The target was a DUF1902 domain-containing protein from Candidatus Zambryskibacteria.

Target sequence: MKNIIHFSVSKEGKFYIASAINFAIITQARTLDDLAKNIQEAVEVHFHGENIKELGFSPKPSILANIELPAHV

Starting nanobody, numbered sequentially along the chain: QVQLQESGGGLVMTGGSLRLSCAVSGRISDILAMAWFRQAPGKEREFVSGMGLGNGITYSADSVKDRFTISRDKTKNTVYLQMNSLKPEDTAVYYCAAIPFGTVVVLSRPSPDNYWGQGTQVTVSS

Structure prediction before any mutation:
Amino acid sequence: MKNIIHFSVSKEGKFYIASAINFAIITQARTLDDLAKNIQEAVEVHFHGENIKELGFSPKPSILANIELPAHV
Amino acid sequence: QVQLQESGGGLVMTGGSLRLSCAVSGRISDILAMAWFRQAPGKEREFVSGMGLGNGITYSADSVKDRFTISRDKTKNTVYLQMNSLKPEDTAVYYCAAIPFGTVVVLSRPSPDNYWGQGTQVTVSS
């Protein structure tokens, strides 16, 4: 049973871009707070009307987002 | 502010290949991602394949993931859909879509905020 939906996050210009792993979900926001809200909404829209258990997920999966930031060393 | 023009559709035998092109013009810097959708008669428009323009990550529907490949030529501002091992169930009008920045959009679902091309017919015969 899958409990986690994974996203990769990067900053591209003025936007944070979140791309799901293994699902066609891409969203964006100017701040990380708004990005978190947009990720949750995008997941809800993507799975709307689906039996998420038949897709191998628990009833309320968590979202894990990895954020790649440049290091200016 | 973005215009899309599909080309490359046509009639092909089962097992054949086609490459669809989507020429993108206008304010391409405003575009987050590109996708291909298709619509068979009497059915809803469904996601085929898509890619993020900045990171290059690609996605494909399960029904096509081993046969279709999305790609981009940045120098020509053109997105392609390479379709191999075509089957009769792939028969549809194929649409190119551009997903702009500043929207909360699931790539795999049609949205009124997307820019859409006029479509190109793909017909796969036995």
């Amino acid at each position: 049973m899958k409990n986690i939906i994974h996203f990769s996050v990067s900053k591209e210009g003025k936007f944070y871009i979140a791309s799901a792993i293994n699902f066609a979900i891409i969203t964006q926001a100017r701040t990380l707070d708004d990005l978190a809200k947009n990720i949750q909404e995008a997941v809800e829209v993507h799975f709307h009307g689906e039996n998420i258990k038949e897709l191998g997920f628990s009833p309320k999966p968590s979202i894990l987002a990895n954020i790649e930031l440049p290091a200016h060393v | 502010q973005v215009q899309l023009q599909e080309s490359g559709g046509g009639l092909v035998m089962t097992g054949g290949s086609l490459r669809l092109s989507c020429a993108v013009s206008g304010r391409i810097s405003d575009i987050l991602a590109m996708a291909w959708f298709r619509q068979a008669p009497g059915k809803e428009r469904e996601f085929v394949s898509g890619m993020g323009l900045g990171n290059g990550i690609t996605y494909s529907a399960d029904s096509v993931k081993d046969r279709f490949t999305i790609s981009r030529d940045k120098t020509k501002n053109t997105v392609y859909l390479q379709m191999n091992s075509l089957k009769p169930e792939d028969t549809a009008v194929y649409y190119c879509a551009a997903i702009p920045f500043g929207t909360v959009v699931v790539l795999s679902r049609p949205s009124p905020d997307n820019y859409w091309g006029q479509g190109t017919q793909v017909t796969v015969s036995s």

Every structure and outcome here came from a computer prediction, and none was measured in the lab.

In the first step, the binder's Y59→K and T103→R variant was predicted to bind less tightly than the starting design, which remained the reference. Y59, in CDR2, had hydrogen-bonded to the target's A20 backbone and lain against F23, A24 and I26, while the backbone of T103, in CDR3, had bonded to Q28. The variant could not be placed reliably, so neither new positive charge could be singled out.

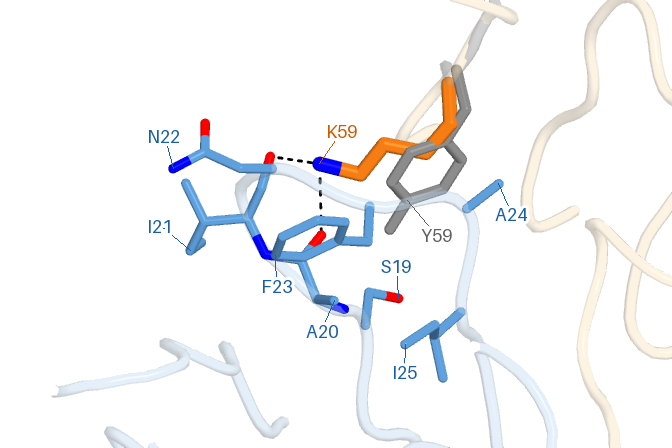
Y59→K beside target residues S19 to I25, with the old side chain gray, the new one orange and the target's residues blue. Each close-up shows one of several predicted models, with close polar atoms joined by dashes; only those that persist from model to model count as bonds in the text.

With F101→L in CDR3, the binder performed on a par with the reference in the prediction. The phenylalanine had touched the target's F15 and I17; leucine kept F15 and traded I17 for Q28. An aromatic ring seemed dispensable here, but the swap was not kept.

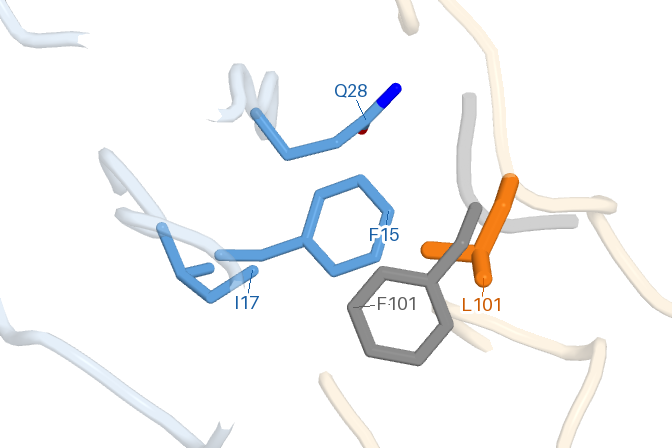
F101→L with the target's F15, I17 and Q28.

For Y59→D, V104→P and S108→G together, predicted binding worsened, and the reference stood. In CDR3, V104 had rested against the target's helical N38 and E41, and S108 had hydrogen-bonded to the A24 backbone and to H46. No dependable pose emerged. Losing the ring at 59, losing the hydroxyl at 108 or constraining the loop with proline could each have contributed.

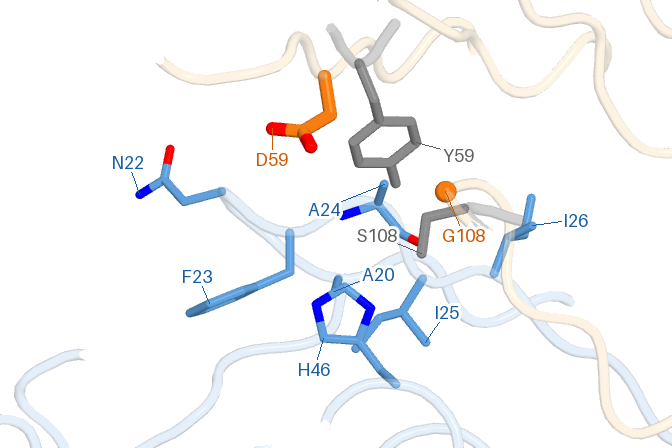
Y59→D and S108→G near the target's A20, F23, A24, I26 and H46.

Carrying T103→S and R109→N, the binder was modelled to perform like the reference, and neither swap was retained. Serine preserved the backbone bond to the target's Q28. Asparagine gave up the arginine's bonds to the V45 and H46 backbone, only grazing V45, and the binder's S108 lost its bond to H46. Those polar contacts were apparently expendable in this design.

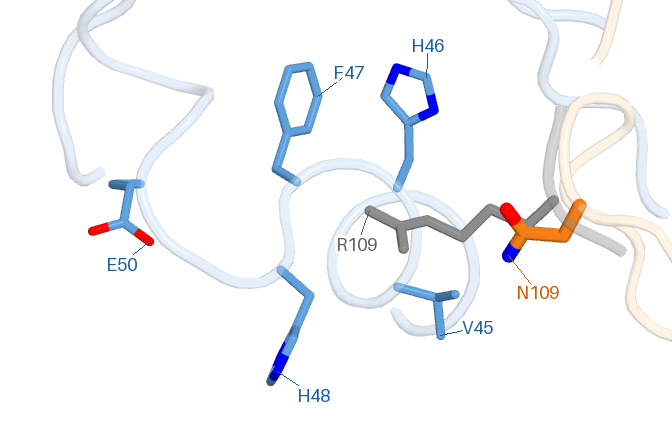
R109→N beside the target's V45, H46, F47, H48 and E50.

One would have expected the next variant, with T103→N, L107→A and R109→S, to bind more weakly than the reference, and it was dropped. L107 had paired backbone to backbone with the target's A24 and covered A24 and I26. Trimming it to alanine plausibly removed useful hydrophobic surface, although the combined swaps and an uncertain pose left that unproven.

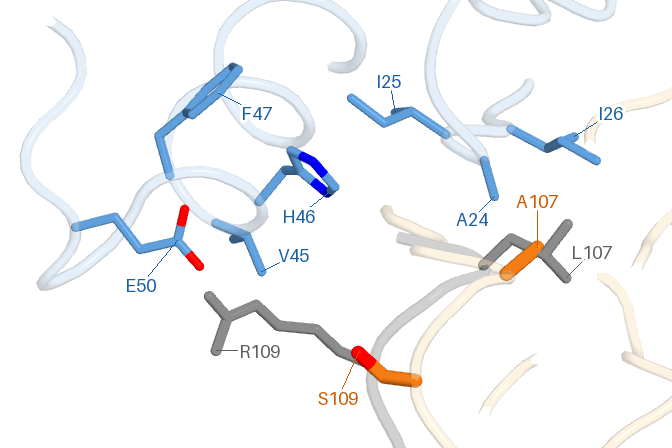
L107→A and R109→S near the target's A24, I25, I26, V45 and H46.

The L32→V variant, altered in CDR1, was predicted to bind about as well as the reference and was not adopted. The shorter side chain still reached the target's I17 but no longer I26. The binder's P100 gained a backbone hydrogen bond to Q28, perhaps offsetting that loss.

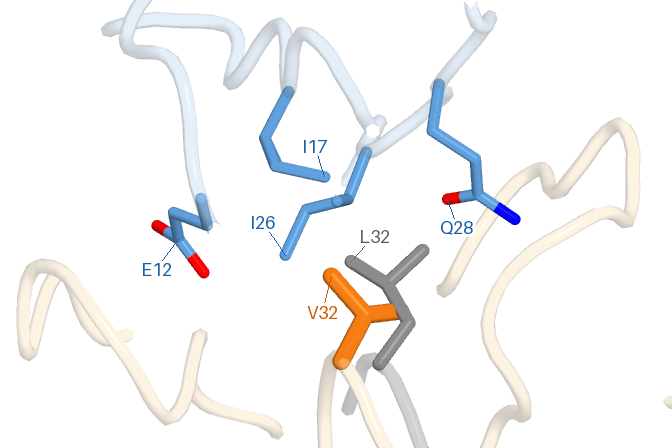
L32→V with the target's E12, I17, I26 and Q28.

Taken alone, T103→N performed level with the reference in the model and was also set aside. Its backbone bonded to the target's T27 and N38 instead of Q28, which the binder's G102 picked up. This tolerance suggested that the earlier triple swap had suffered from its changes at 107 or 109, or from the combination.

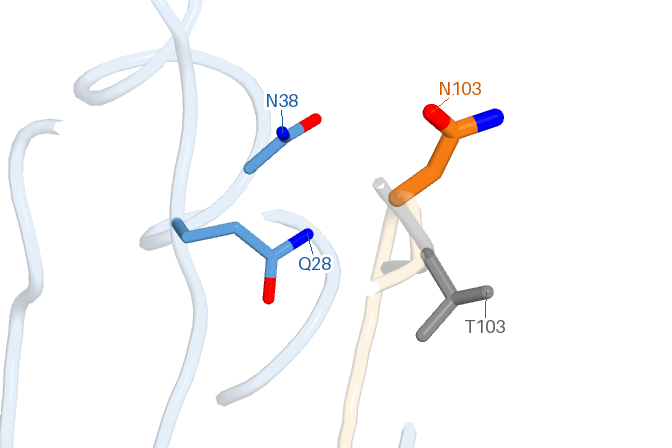
T103→N with the target's Q28 and N38.

When L32→Y, G54→F and F101→L came together, predicted binding improved, and this design became the reference. Y32 kept the leucine's contacts with the target's I17 and I26, extended along the strand to T27 and Q28, and hydrogen-bonded to the I26 backbone. In CDR2, F54 lay against E12 and I17, where glycine had only brushed E12. L101 held F15, and the binder's G102 gained a backbone bond to Q28. Since F101→L alone had been neutral, the new rings covering the target's strands were the likelier cause, though neither was isolated.

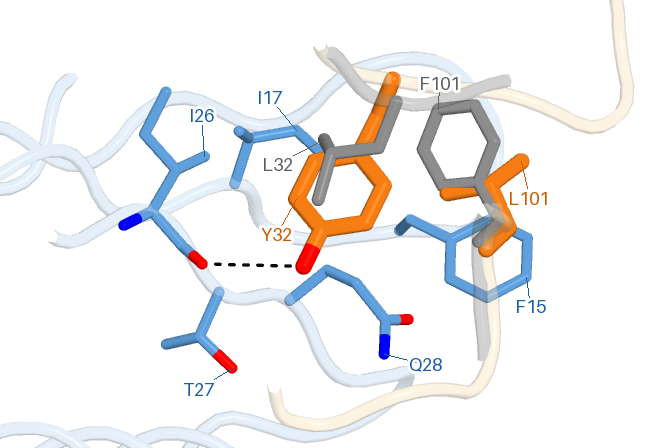
L32→Y and F101→L with the target's F15, I17, I26, T27 and Q28.

With T103→S and V106→A added, the binder was computed to outperform the reference and replaced it. S103 retained the backbone bond to the target's Q28, while A106 stayed against V45 and H46 but lost A42. Smaller side chains may have let CDR3 settle more comfortably, but the contacts did not explain the gain or assign it to either swap.

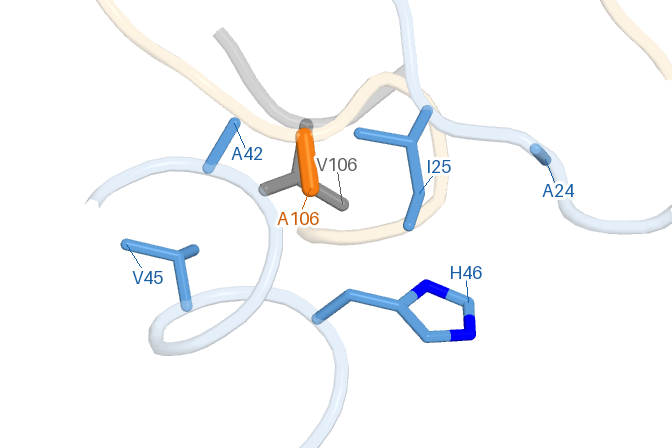
V106→A with the target's A24, I25, A42, V45 and H46.

One would have expected the Y59→R variant to bind more weakly, so the tyrosine stayed. Arginine preserved the bond to the target's A20 backbone and the contacts with F23 and A24. It even added a bond and packing at I21, while the binder's A106 reached I25. More contacts did not help, perhaps because a flexible, charged chain suited this largely nonpolar patch less well than a ring.

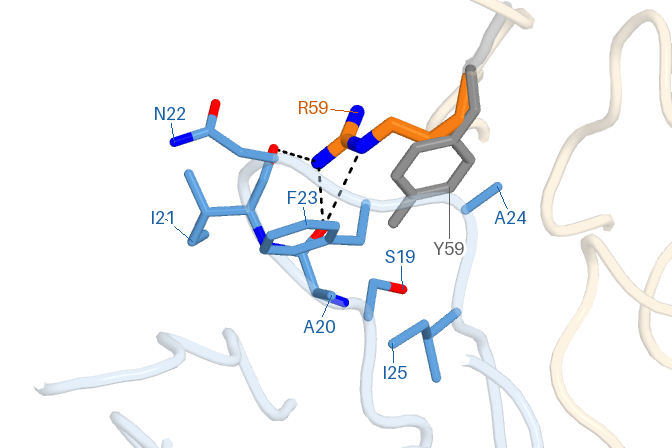
Y59→R beside target residues S19 to I25.

The Y32→R variant was predicted to bind far less tightly than the reference and was discarded. Where tyrosine had spanned the target's I17, I26, T27 and Q28, arginine touched only Q28. Uncovering the isoleucines, with a charge introduced nearby, was the probable cost.

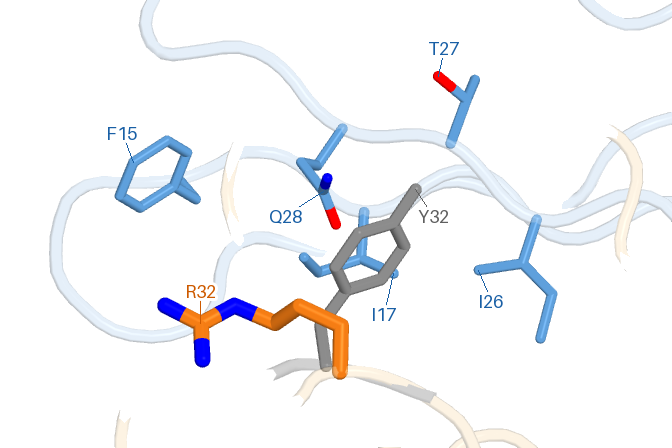
Y32→R with the target's F15, I17, I26, T27 and Q28.

Combining A33→L, N55→R and Y59→W gave a form that performed far worse in the prediction, leaving the reference unchanged. The binder's A33 had sat against the target's I26, N55 had hydrogen-bonded to S19, and Y59 had occupied the patch around F23. Every replacement was larger, so crowding was plausible, but no trustworthy pose was available to show it.

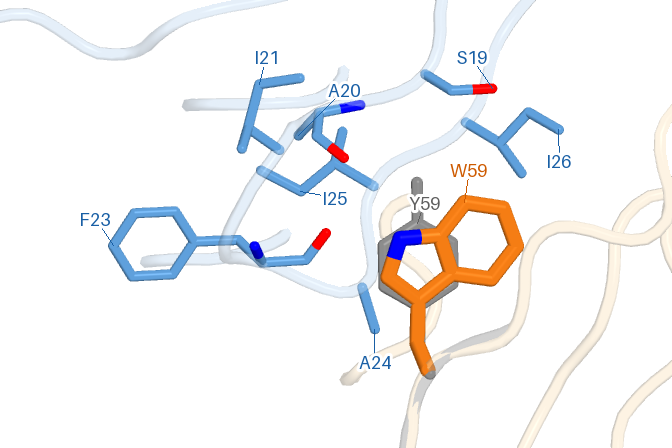
Y59→W, laid onto the earlier design's pose, near the target's S19, A20, F23, A24 and I26.

For N55→A with L107→N, predicted binding worsened sharply, and both swaps were rejected. Alanine could not supply the side-chain bond to the target's S19, and asparagine put a polar amide where leucine had covered A24 and I26. Either might have mattered; the binder's position was too uncertain to say.

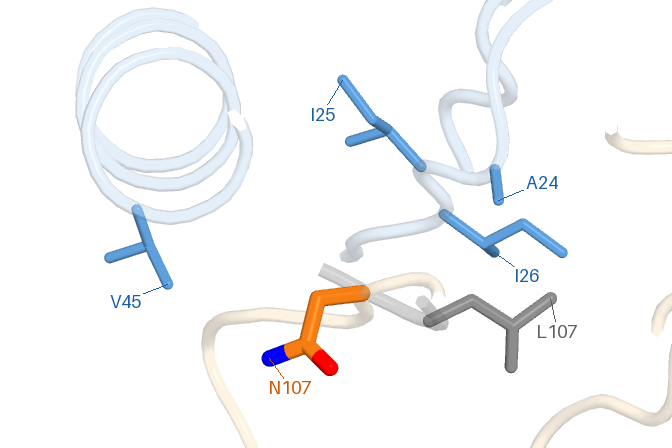
L107→N with the target's A24, I25, I26 and V45.

With L107→Y alone, the binder was modelled to outperform the reference and took its place. Tyrosine still covered the target's A24 and I26, but the backbone pairing with A24 disappeared at both 107 and 108. The binder's V105 took over contact with V45 as A106 left V45 and H46. New hydrogen bonds joined the binder's Y59 to the I25 backbone and the V104 backbone to T27. The larger ring seemed to have reseated CDR3 favorably while keeping the nonpolar patch covered.

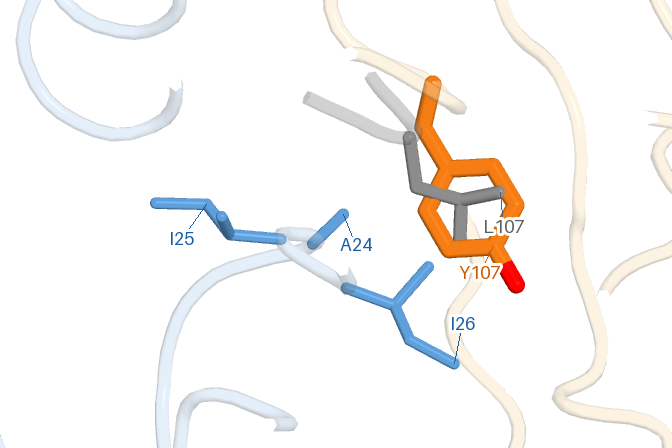
L107→Y with the target's A24, I25 and I26.

One would have expected the Y32→M and R109→K variant to bind far more weakly, and it was not kept. Methionine touched the same target residues as tyrosine now did, I26, T27 and Q28. Lysine shifted from V45 to H46, and the binder's S108 lost V45. These modest changes hardly accounted for such a drop; a flat ring may have fitted the strand better, but the swaps were not separated.

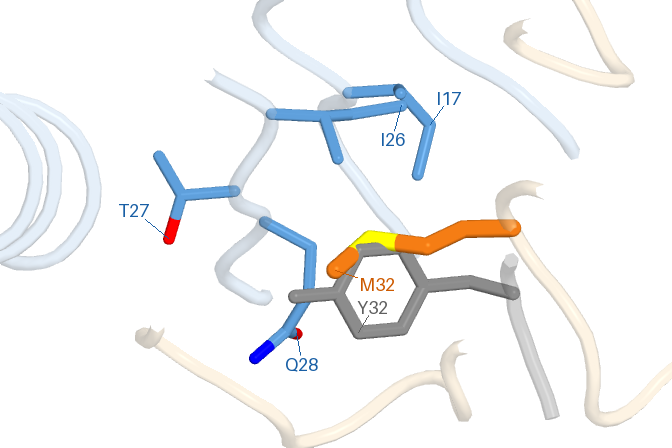
Y32→M with the target's I17, I26, T27 and Q28.

The variant bearing V104→Y, A106→Y and S108→L was predicted to bind much less tightly, so the reference held. Y104 kept the target's T27 and E41 but lost N38. Y106 reached I25, V45 and H46, where alanine had merely skimmed I26. L108 abandoned V45 and H46, hydrogen bond included, for A24. The binder's A33 gained I26, but V105 lost V45 and Y107 lost A24, suggesting that the added bulk displaced the loop from its seat.

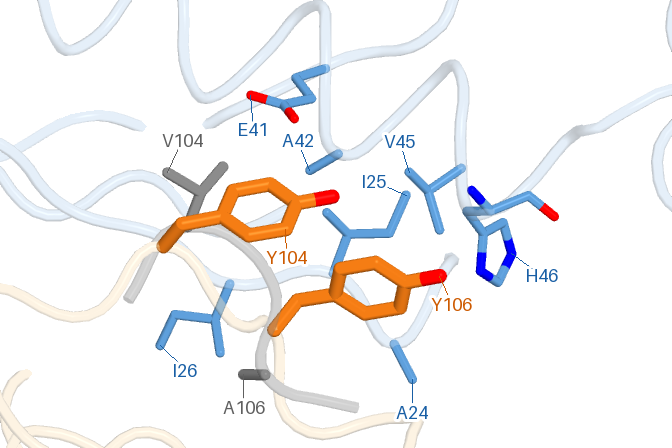
V104→Y and A106→Y near the target's A24, I25, I26, E41, A42, V45 and H46.

The I57→F and Y59→E form, altered in CDR2, performed far worse than the reference in the model and was dropped. F57 made fuller contact with the target's S19. E59 touched N22, F23 and A24 but lost the tyrosine's bonds to the A20 and I25 backbone. The binder's R109 gained a bond to the H48 backbone, while G102 lost its bond to Q28. A carboxylate cannot donate to backbone carbonyls as a hydroxyl can, which made E59 the likelier, though unconfirmed, culprit.

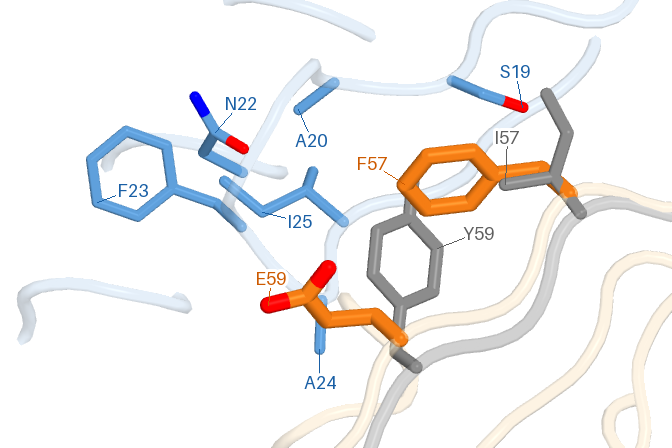
Y59→E and I57→F near the target's S19, A20, N22, F23, A24 and I25.

With G102→L in CDR3, predicted binding fell steeply, and glycine was retained. Both G102 and S103 lost their backbone bonds to the target's Q28. The binder's L101 formed one instead, and the new leucine scarcely met Q28. The loop probably needed glycine's small size or conformational freedom to present its backbone here.

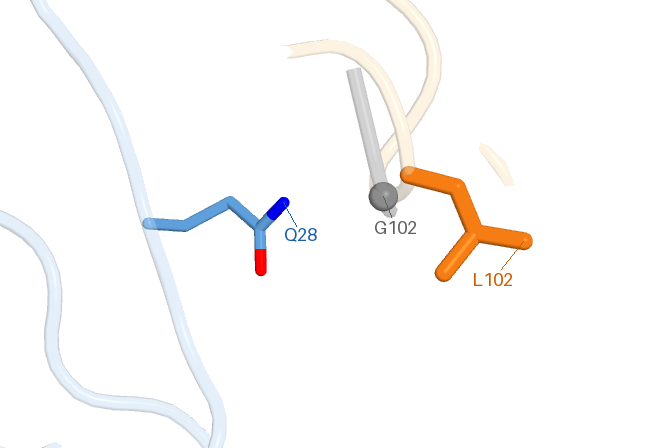
G102→L with the target's Q28.

Given Y59→R and V104→Y, the binder was computed to fall far short of the reference, and no credible pose was found. Y59 had bonded to the target's A20 and I25 backbone, and V104 had bonded to T27 while nestling against N38 and E41. Arginine had already been unfavorable alone, and a bulky ring against the helix may have compounded the problem.

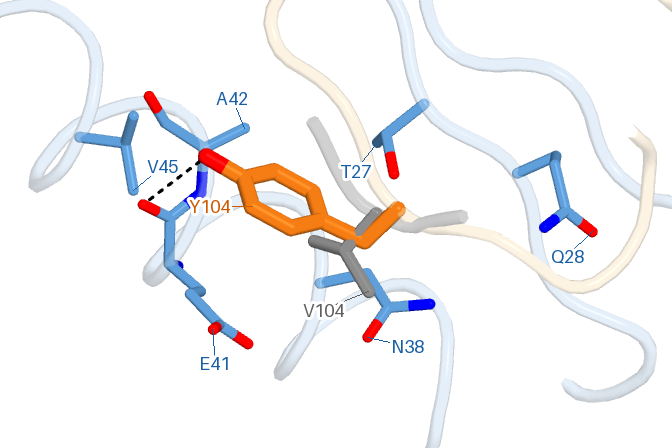
V104→Y with the target's T27, Q28, N38, E41, A42 and V45.

The best design overall was the reference established by L107→Y, which also carried L32→Y, G54→F, F101→L, T103→S and V106→A. It was predicted to bind far better than the start, with moderate confidence in the modelled interface.

Final sequence: QVQLQESGGGLVMTGGSLRLSCAVSGRISDIYAMAWFRQAPGKEREFVSGMGLFNGITYSADSVKDRFTISRDKTKNTVYLQMNSLKPEDTAVYYCAAIPLGSVVAYSRPSPDNYWGQGTQVTVSS

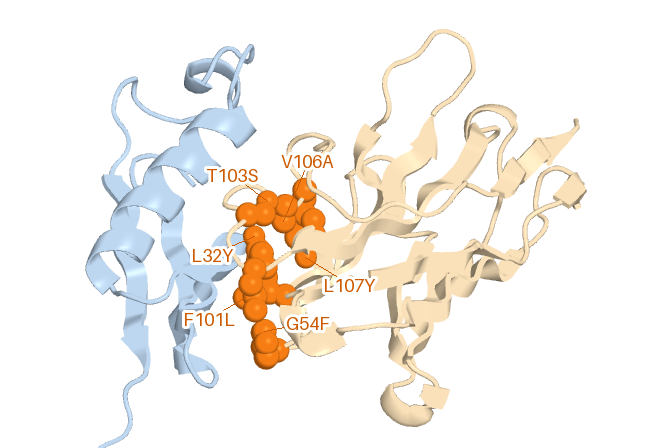
The final complex, with the target pale blue, the binder pale orange and side chains that differ from the start as orange spheres.

The predictions favored a binder that covered the target's exposed strands and adjoining loop with aromatic side chains. These were Y32 over the target's I26 to Q28, Y107 over A24 and I26, and Y59 against F23 and A24, with hydrogen bonds to the nearby backbone. The binder's F54, over E12 and I17, fitted the pattern but was never tested alone. Leucine or phenylalanine at 101 served against the target's F15. The binder's N55 bonded to S19, and its framework F47 touched A24, though their individual worth remained unknown.

Along the target's Q28 and its helix, the predictions favored compact CDR3 residues: glycine at 102 and a small polar residue at 103 for backbone bonding, then V104, V105, A106 and S108 along the face running from the target's N38 to H46. The changes to avoid were arginine at 32 or 59 and a bulky side chain at 102. On weaker evidence from combined swaps, so were other charges at 59, small or polar replacements at 107, and added bulk across 104, 106 and 108.